# Nanobody variants against an Sm domain-containing protein

The target was an Sm domain-containing protein from the TACK group.

Target sequence: MADAFAKEMAEILNELVIVEIVNGDKITGKLKAFDPKTFSIILEDVAVEGEVYKKLVISGNNIARLYLKEKKVDMEKLKEEIEKYFPKLVDYKKEIGVIMVMNRVRVTDKGVEGPPGPATEKVKKIFEEFMKGYKASQA

Starting nanobody, numbered sequentially rather than by an antibody scheme: EVQLVESGGGLVQAGGSLRLSCVASGITISNLALAWYRQPPGNERDWVATIGGSSTYYADSVKGRFTVSRDNAKNTLYLQMNSLEPEDTATYYCWDFDNIIWGQGTLVTVSS

In silico complex, binder last:
């Protein structure tokens, strides 16, 4: 089972994580490297005290906790983006996390489902562009 | 470069009919989803009808009275409006779901 820890860490490389330092501070960045012997890590694209650093090395001795940042899609912003192209045709059902376009095209954080045709394809393109921009803003 | 130009509006008596036209330039409409919207005086724009591929969709308030269609050879979207009512009075706009551009619209006034 020694490989299980290394396998789990390998699966979160390039993911956005929150690192809690022993003094309680939290640092958010993309996990670029992890040394299993020392627990030292390299984060990428890290904002600290108003500065953005391409890379940040954190010594394992200073790490208290590492959290995988939740990949949360902002469905309100997605609804607003779709509504630019489909005025008055977008219904966001917050309780179940579903956006309906023309009462026919279903949008969730997983993707777009709808009848074949140019309207469904347009919604798919909007979704894909939104997800690209969303990932870039989190990096 | 992409333009949608509406026409065919006018004054008509209740119960009458009109056909609106929307001529597109700078794009070919044959494979696009297109819509009609209307803005009653002093109110927000509301959706009227959509044509996408071969399917058509209508707001409940116009279902059975209005028909959306297109002529690909003329690159033109149509709205046939029958059994017009005073509440159909509005400026009518066409809309291409790929573009975020409104035309000037065409005014329809339905007198009682």
């Amino acid at each position: 089972m020694a490989d299980a820890f290394a396998k789990e860490m390998a699966e979160i490389l390039n993911e956005l994580v929150i690192v809690e330092i022993v003094n309680g501070d939290k640092i958010t960045g993309k996990l670029k490297a992890f040394d299993p012997k020392t627990f030292s890590i390299i984060l990428e694209d890290v904002a600290v005290e108003g500065e953005v650093y391409k890379k940040l090395v954190i010594s394992g001795n200073n790490i208290a906790r590492l959290y995988l940042k939740e990949k949360k899609v902002d469905m309100e912003k997605l609804k607003e983006e779709i509504e630019k192209y489909f005025p008055k045709l977008v219904d966001y059902k917050k309780e179940i996390g579903v956006i309906m376009v023309m009462n026919r095209v279903r949008v969730t954080d997983k993707g777009v489902e709808g009848p074949p045709g140019p309207a469904t394809e347009k919604v798919k393109k909007i979704f894909e562009e939104f997800m690209k921009g969303y990932k870039a803003s989190q990096a | 470069e992409v333009q949608l130009v509406e026409s065919g509006g006018g004054l008509v008596q209740a119960g009458g009919s009109l056909r609106l036209s929307c001529v597109a330039s700078g794009i070919t409409i044959s494979n696009l989803a297109l819509a009609w919207y209307r803005q009653p005086p002093g109110n927000e724009r509301d959706w009227v009808a959509t044509i996408g591929g071969s399917s058509t969709y209508y707001a409940d308030s116009v279902k059975g009275r209005f028909t959306v269609s297109r002529d690909n050879a003329k690159n033109t979207l149509y709205l046939q409006m029958n059994s017009l009512e005073p509440e159909d009075t509005a400026t009518y706009y066409c809309w291409d779901f790929d573009n975020i551009i409104w035309g000037q619209g065409t005014l329809v006034t339905v007198s009682s």

All structures and outcomes described here were computed, not measured.

## Variant 1: D98S

Once the binder acquired D98S, the complex was predicted to be less stable. The replacement traded an acidic side chain in CDR3 for a small, neutral hydroxyl. Neither design could be placed reliably on the target, so no contact explained the loss. The starting design remained the running best.

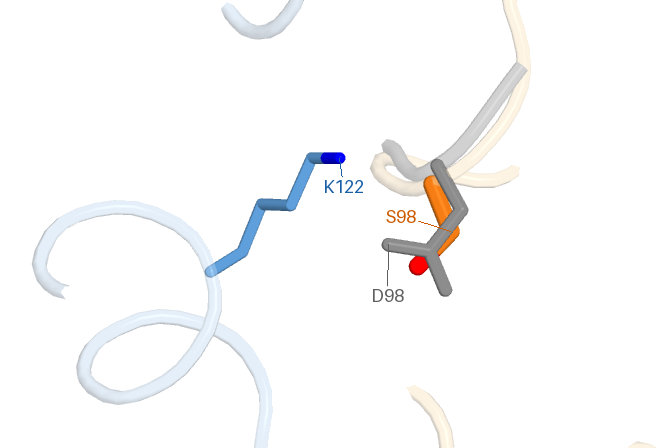
D98S near target Lys122, with the old side chain in gray, the new one in orange and target residues in blue. The close-ups each come from a single predicted structure, whose polar contacts are dashed; the text counts only contacts that most of the models share.

## Variant 2: W95M

Following W95M, the complex showed impaired binding in the prediction. A broad, rigid indole at the start of CDR3 gave way to a slimmer, flexible chain. The binding position was uncertain before and after, leaving the cause unknown, and Trp95 was kept.

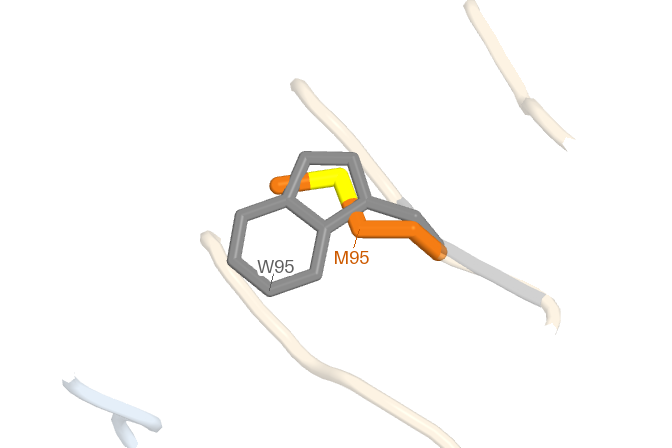
W95M, with the old binder laid onto the new pose and no target residue close enough to be drawn.

## Variant 3: D98K

When D98K was made in the binder, predicted binding went down. Lysine reversed the charge at this CDR3 position and lengthened the side chain. Without a dependable model of either complex, the loss could not be assigned to repulsion from any target residue. Asp98 stayed.

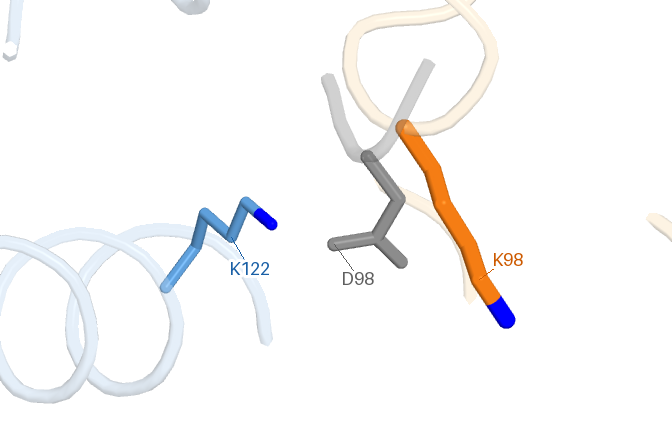
D98K shown with target Lys122.

## Variant 4: Y57Q

Introducing Y57Q left computed binding about steady. This CDR2 replacement removed an aromatic ring while keeping a polar tip capable of hydrogen bonding. Neither residue had contacts that could be trusted, and the running best was unchanged.

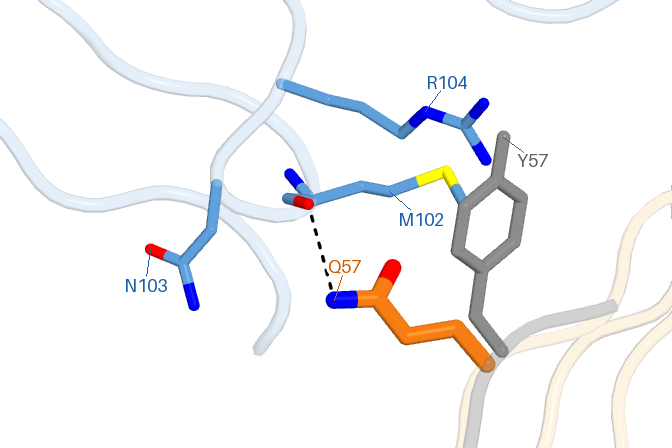
Y57Q shown with target Met102, Asn103 and Arg104.

## Variant 5: I100F

With I100F engineered in, the binder was predicted to be a looser partner. The CDR3 side chain stayed hydrophobic but became larger and flat. Both complexes were too uncertain to show whether size or shape was responsible, and Ile100 was retained.

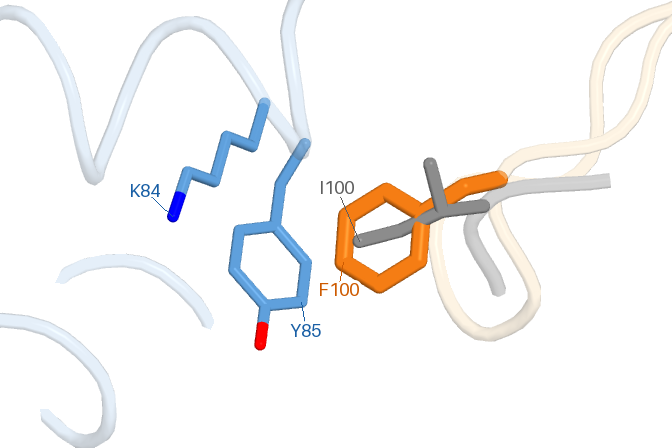
I100F shown with target Lys84 and Tyr85.

## Variant 6: Y57V

When Y57V was applied, modelled binding fell. Valine shortened this CDR2 side chain and lacked the polar tip shared by tyrosine and glutamine. That difference might have mattered, but there was no settled binding position against which to check it. Tyr57 stayed.

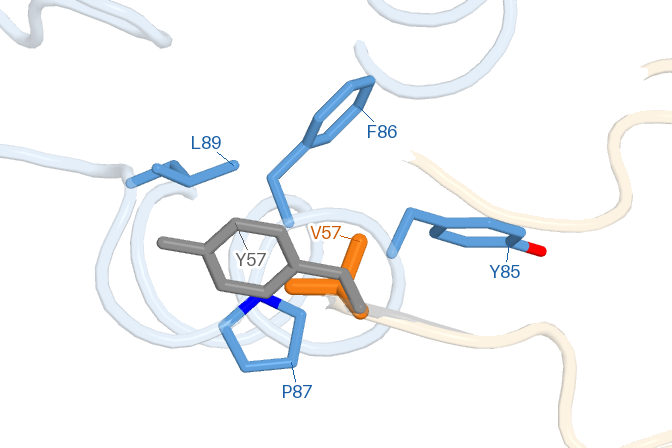
Y57V with target Tyr85, Phe86, Pro87 and Leu89, the old binder laid onto the new pose.

## Variant 7: D98N

After the binder acquired D98N, the computed complex was less stable. Asparagine kept nearly the shape of aspartate while removing its charge. Like serine and lysine, it fared worse than the acid, although no reliable contacts showed why. The replacement was dropped.

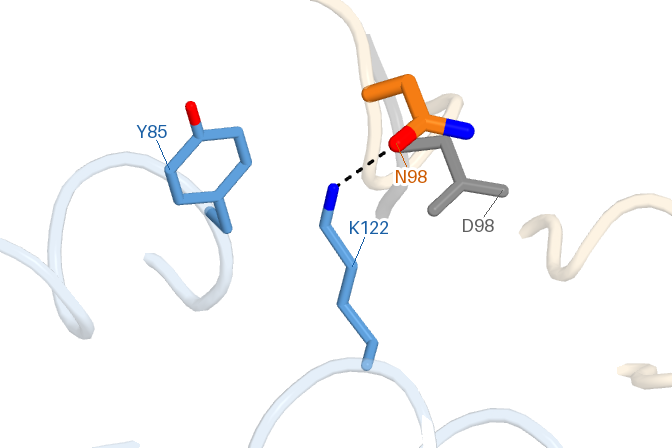
D98N shown with target Tyr85 and Lys122.

## Variant 8: F97L

Following F97L, predicted binding was impaired. Leucine preserved the hydrophobic character of this CDR3 position but gave up the flat aromatic face. How either design met the target remained unresolved, and Phe97 was kept.

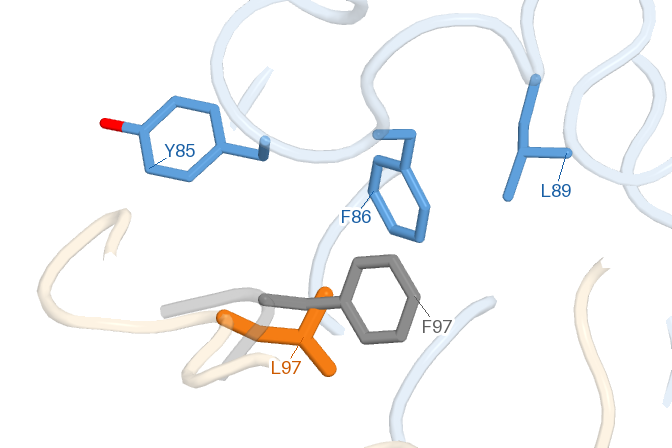
F97L shown with target Tyr85, Phe86 and Leu89.

## Variant 9: F97G

Making F97G left predicted binding roughly where it was. Glycine removed the side chain altogether and allowed the CDR3 backbone more freedom. The uncertain models did not explain why this was tolerated when the milder change to leucine was not. The starting design remained the running best.

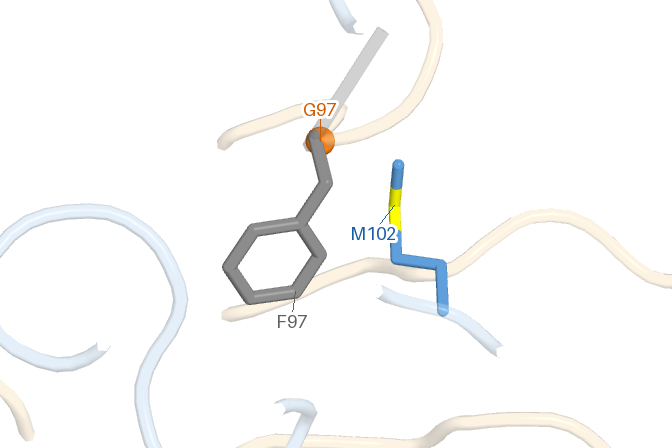
F97G with target Met102, the old binder laid onto the new pose.

## Variant 10: T50S

Introducing T50S gave looser binding in the model. Serine kept the hydroxyl of this CDR2 threonine but lost its methyl group. A loss of nonpolar surface was a possible cause, though neither design was positioned well enough to confirm it. Thr50 stayed.

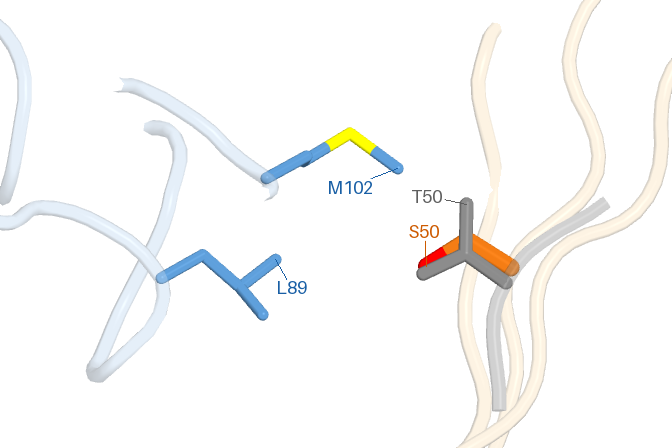
T50S shown with target Leu89 and Met102.

## Variant 11: D98E

With D98E engineered in, the binder was an essentially unchanged partner in the prediction. Glutamate carried the same negative charge on a longer side chain. Its tolerance, beside the losses with serine, lysine and asparagine, hinted that an acid was useful here, but no trustworthy contact supported the idea. Asp98 was retained.

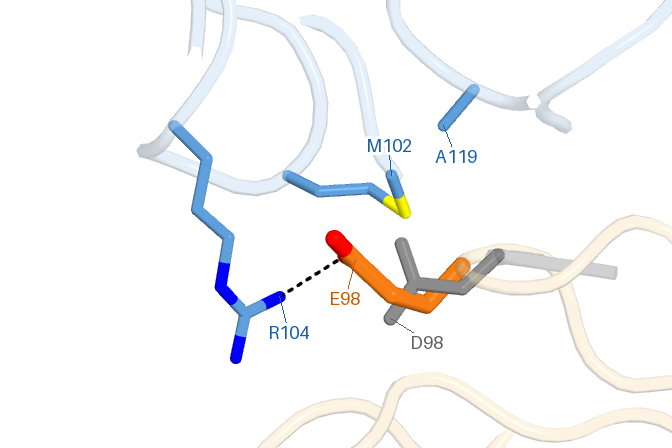
D98E with target Met102, Arg104 and Ala119, the old binder laid onto the new pose.

## Variant 12: T50V + S55N

When T50V + S55N was applied, predicted binding went up. The binder, previously without a reliable placement, now took a defined position on the target. Both replacements lay in CDR2. Val50 rested against target Leu89 and Met102, while Asn55 only grazed target Pro116.

Valine is close to threonine in shape but has a methyl in place of the hydroxyl, which plausibly suited those two nonpolar neighbors. Because the replacements arrived together, however, neither could be given the credit. Both were carried forward in the new running best.

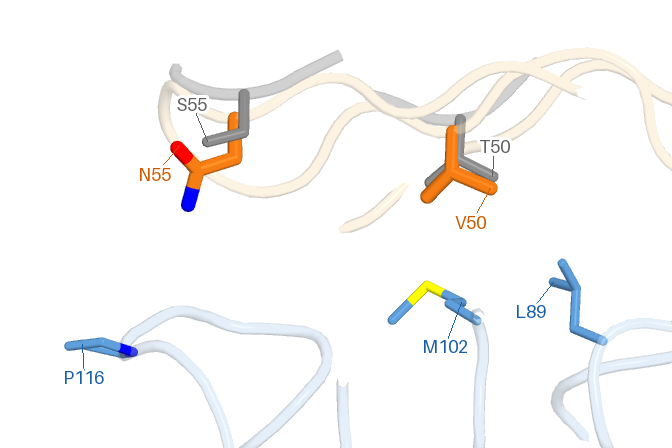
T50V + S55N shown with target Leu89, Met102 and Pro116.

## Variant 13: V50M

Once the binder acquired V50M, the complex was predicted to be far less stable. Val50 had lain against target Leu89 and Met102, whereas with methionine the binder no longer had a dependable position at all.

Hydrophobicity alone was evidently not enough. Together with the earlier loss on going from threonine to serine, this suggested that the site favored a compact, branched side chain, with serine offering too little and methionine reaching too far. Val50 was kept.

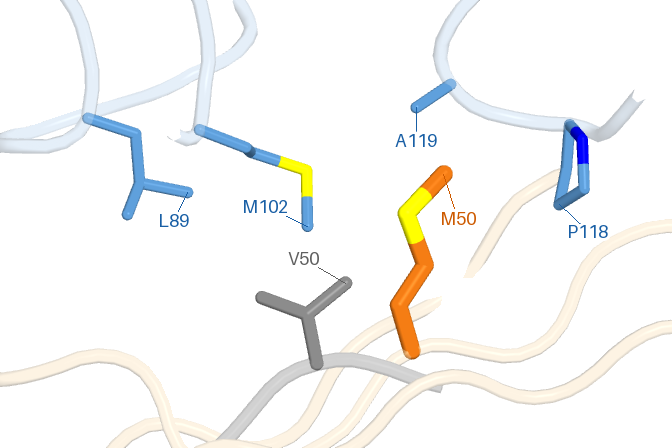
V50M shown with target Leu89, Met102, Pro118 and Ala119.

## Variant 14: G52S

Following G52S, the complex showed improved binding in the prediction. Gly52 in CDR2 had made only marginal contact with target Pro118, and Ser52 made similarly faint contact with target Leu89.

Those contacts did not account for the gain. Serine restricts the backbone more than glycine does, so it may have steadied the loop, but that was only an inference. Ser52 joined the running best.

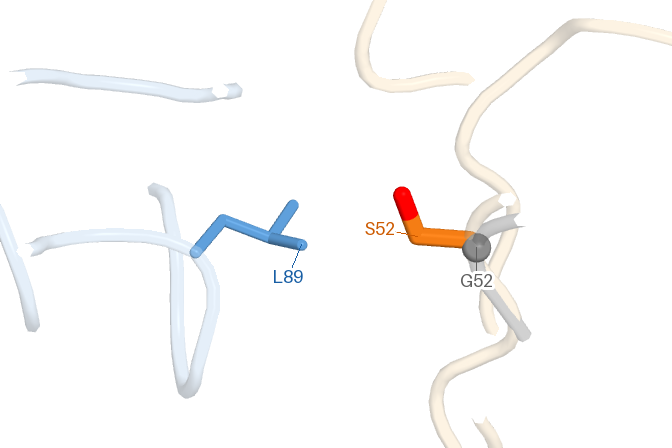
G52S with target Leu89, the old binder laid onto the new pose.

## Variant 15: Y57H

When Y57H was made, computed binding stayed about the same. Tyr57 in CDR2 had leaned against target Lys88, and His57 did likewise.

Either ring could presumably cover the nonpolar stem of the lysine. The earlier tolerance of glutamine and loss with valine were consistent with a need for some reach or polarity rather than for tyrosine itself, although those variants had lacked a reliable placement. Tyr57 remained in the running best.

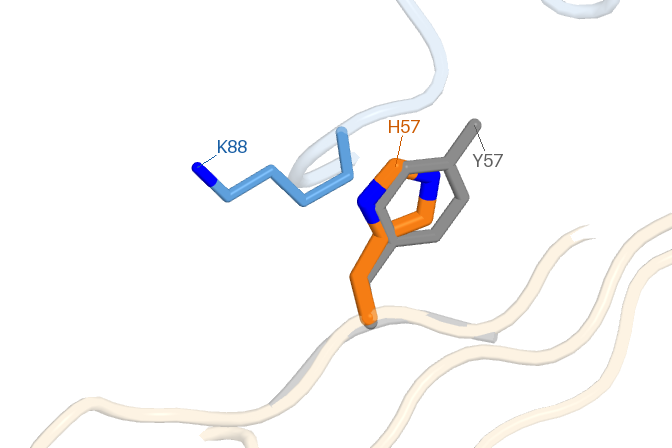
Y57H shown with target Lys88.

## Variant 16: I100L

Introducing I100L gave tighter predicted binding. Ile100 in CDR3 had contacted target Pro118, Ala119 and Lys122, at the start of a helix. Leu100 kept Pro118 and Lys122 but lost Ala119. The binder also shifted on the target, and its CDR1 residue Ala33 gained a contact with target Met102.

Leucine has the same size as isoleucine but branches farther from the backbone. That shape may have let the whole binder settle more favorably, so the benefit need not have arisen at position 100 itself. The earlier loss with phenylalanine also argued against simply adding bulk. Leu100 was carried forward in the running best.

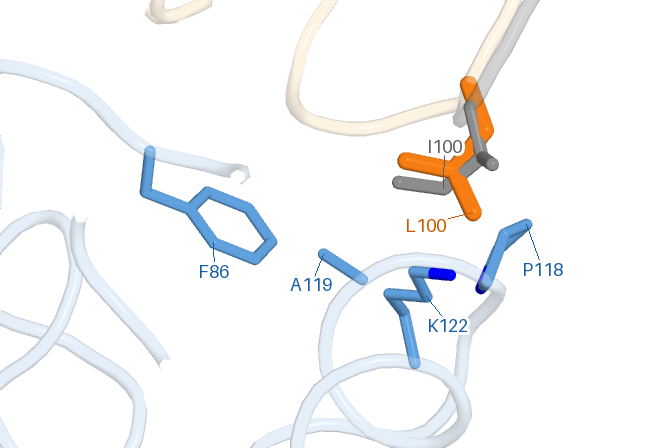
I100L shown with target Phe86, Pro118, Ala119 and Lys122.

## Variant 17: D98W

With D98W engineered in, the binder was predicted to be a tighter partner. Asp98 in CDR3 had formed a salt bridge with target Arg104 and a backbone-to-backbone hydrogen bond with target Ala119. Trp98 gave up the salt bridge, kept the hydrogen bond, and spread against target Met102, Arg104, Val105, Pro115 and Ala119.

The broad indole probably covered enough nonpolar surface, across the target's strand and neighboring loops, to outweigh the lost charge pair. This also offered a tentative reading of the variants made on the starting design: glutamate could have preserved the charge pair, while serine, asparagine and lysine removed the acid without supplying a large ring. The Trp98 design became the running best.

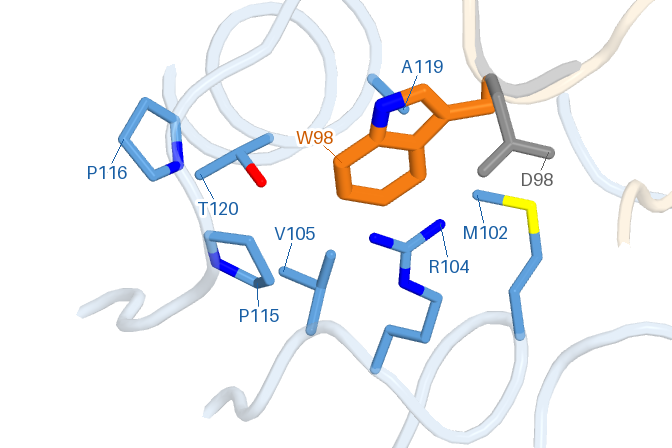
D98W shown with target Met102, Arg104, Val105, Pro115, Pro116, Ala119 and Thr120.

## Variant 18: F97H

When F97H was applied, modelled binding went down. Phe97 in CDR3 had nestled against Phe86, Pro87 and Leu89 in a target loop, and His97 reached the same residues.

The partners were unchanged, so the loss probably reflected a smaller, more polar ring in nonpolar surroundings. Leucine had also fared worse than phenylalanine, but glycine had not, which cautioned against calling the ring indispensable. Both of those comparisons came from unreliably placed designs. Phe97 was kept.

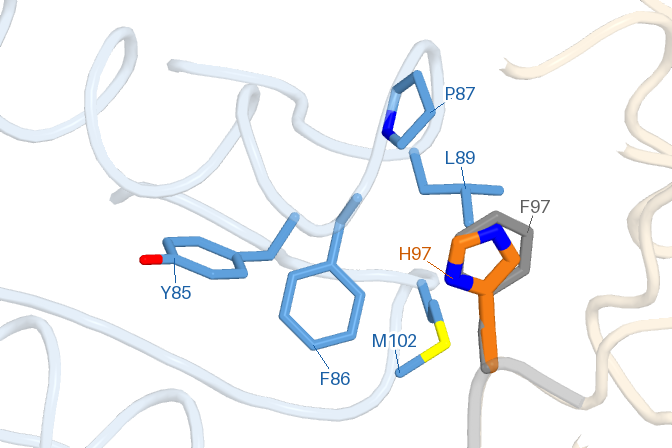
F97H shown with target Tyr85, Phe86, Pro87, Leu89 and Met102.

## The final design

The best design overall was variant 17, carrying T50V + G52S + S55N + D98W + I100L. It was predicted to bind far better than the starting nanobody, and its interface was modelled with confidence.

Final sequence: EVQLVESGGGLVQAGGSLRLSCVASGITISNLALAWYRQPPGNERDWVAVISGSNTYYADSVKGRFTVSRDNAKNTLYLQMNSLEPEDTATYYCWDFWNLIWGQGTLVTVSS

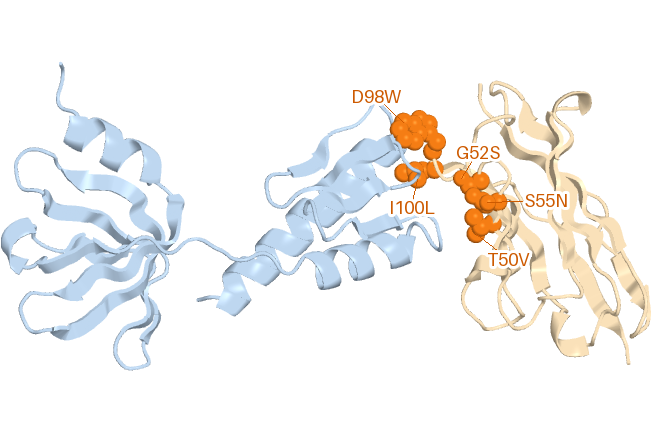
The whole final complex, with the target in pale blue, the binder in pale orange and side chains that differ from the start as orange spheres.

## What the target wanted from a binder

The predictions favored a largely nonpolar interface led by CDR3. At binder position 98 they favored a large aromatic side chain, with tryptophan covering target Met102, Arg104, Val105, Pro115 and Ala119 while its backbone hydrogen-bonded to Ala119. Phenylalanine suited position 97, against target Phe86, Pro87 and Leu89. Leucine was the preferred shape at position 100, against target Pro118 and Lys122.

Outside CDR3, small nonpolar binder residues met target Leu89: Val50, and Ala33, which also reached Met102. Framework Trp47 lay against target Pro87 and Lys88, though neither it nor Ala33 was varied. Position 57 accepted tyrosine or histidine beside target Lys88. Serine was favored over glycine at position 52 for reasons the contacts did not reveal, and Asn55 was never tested alone.

The predictions argued most strongly against methionine at position 50, probably for its length, and also against a polar ring at position 97. Less securely, since the binder's placement was then uncertain, they disfavored serine at 50, valine at 57, methionine at 95, leucine at 97, phenylalanine at 100, and serine, asparagine or lysine at 98. Overall, they favored hydrophobic side chains matched in size and shape to each site, even at the cost of a salt bridge.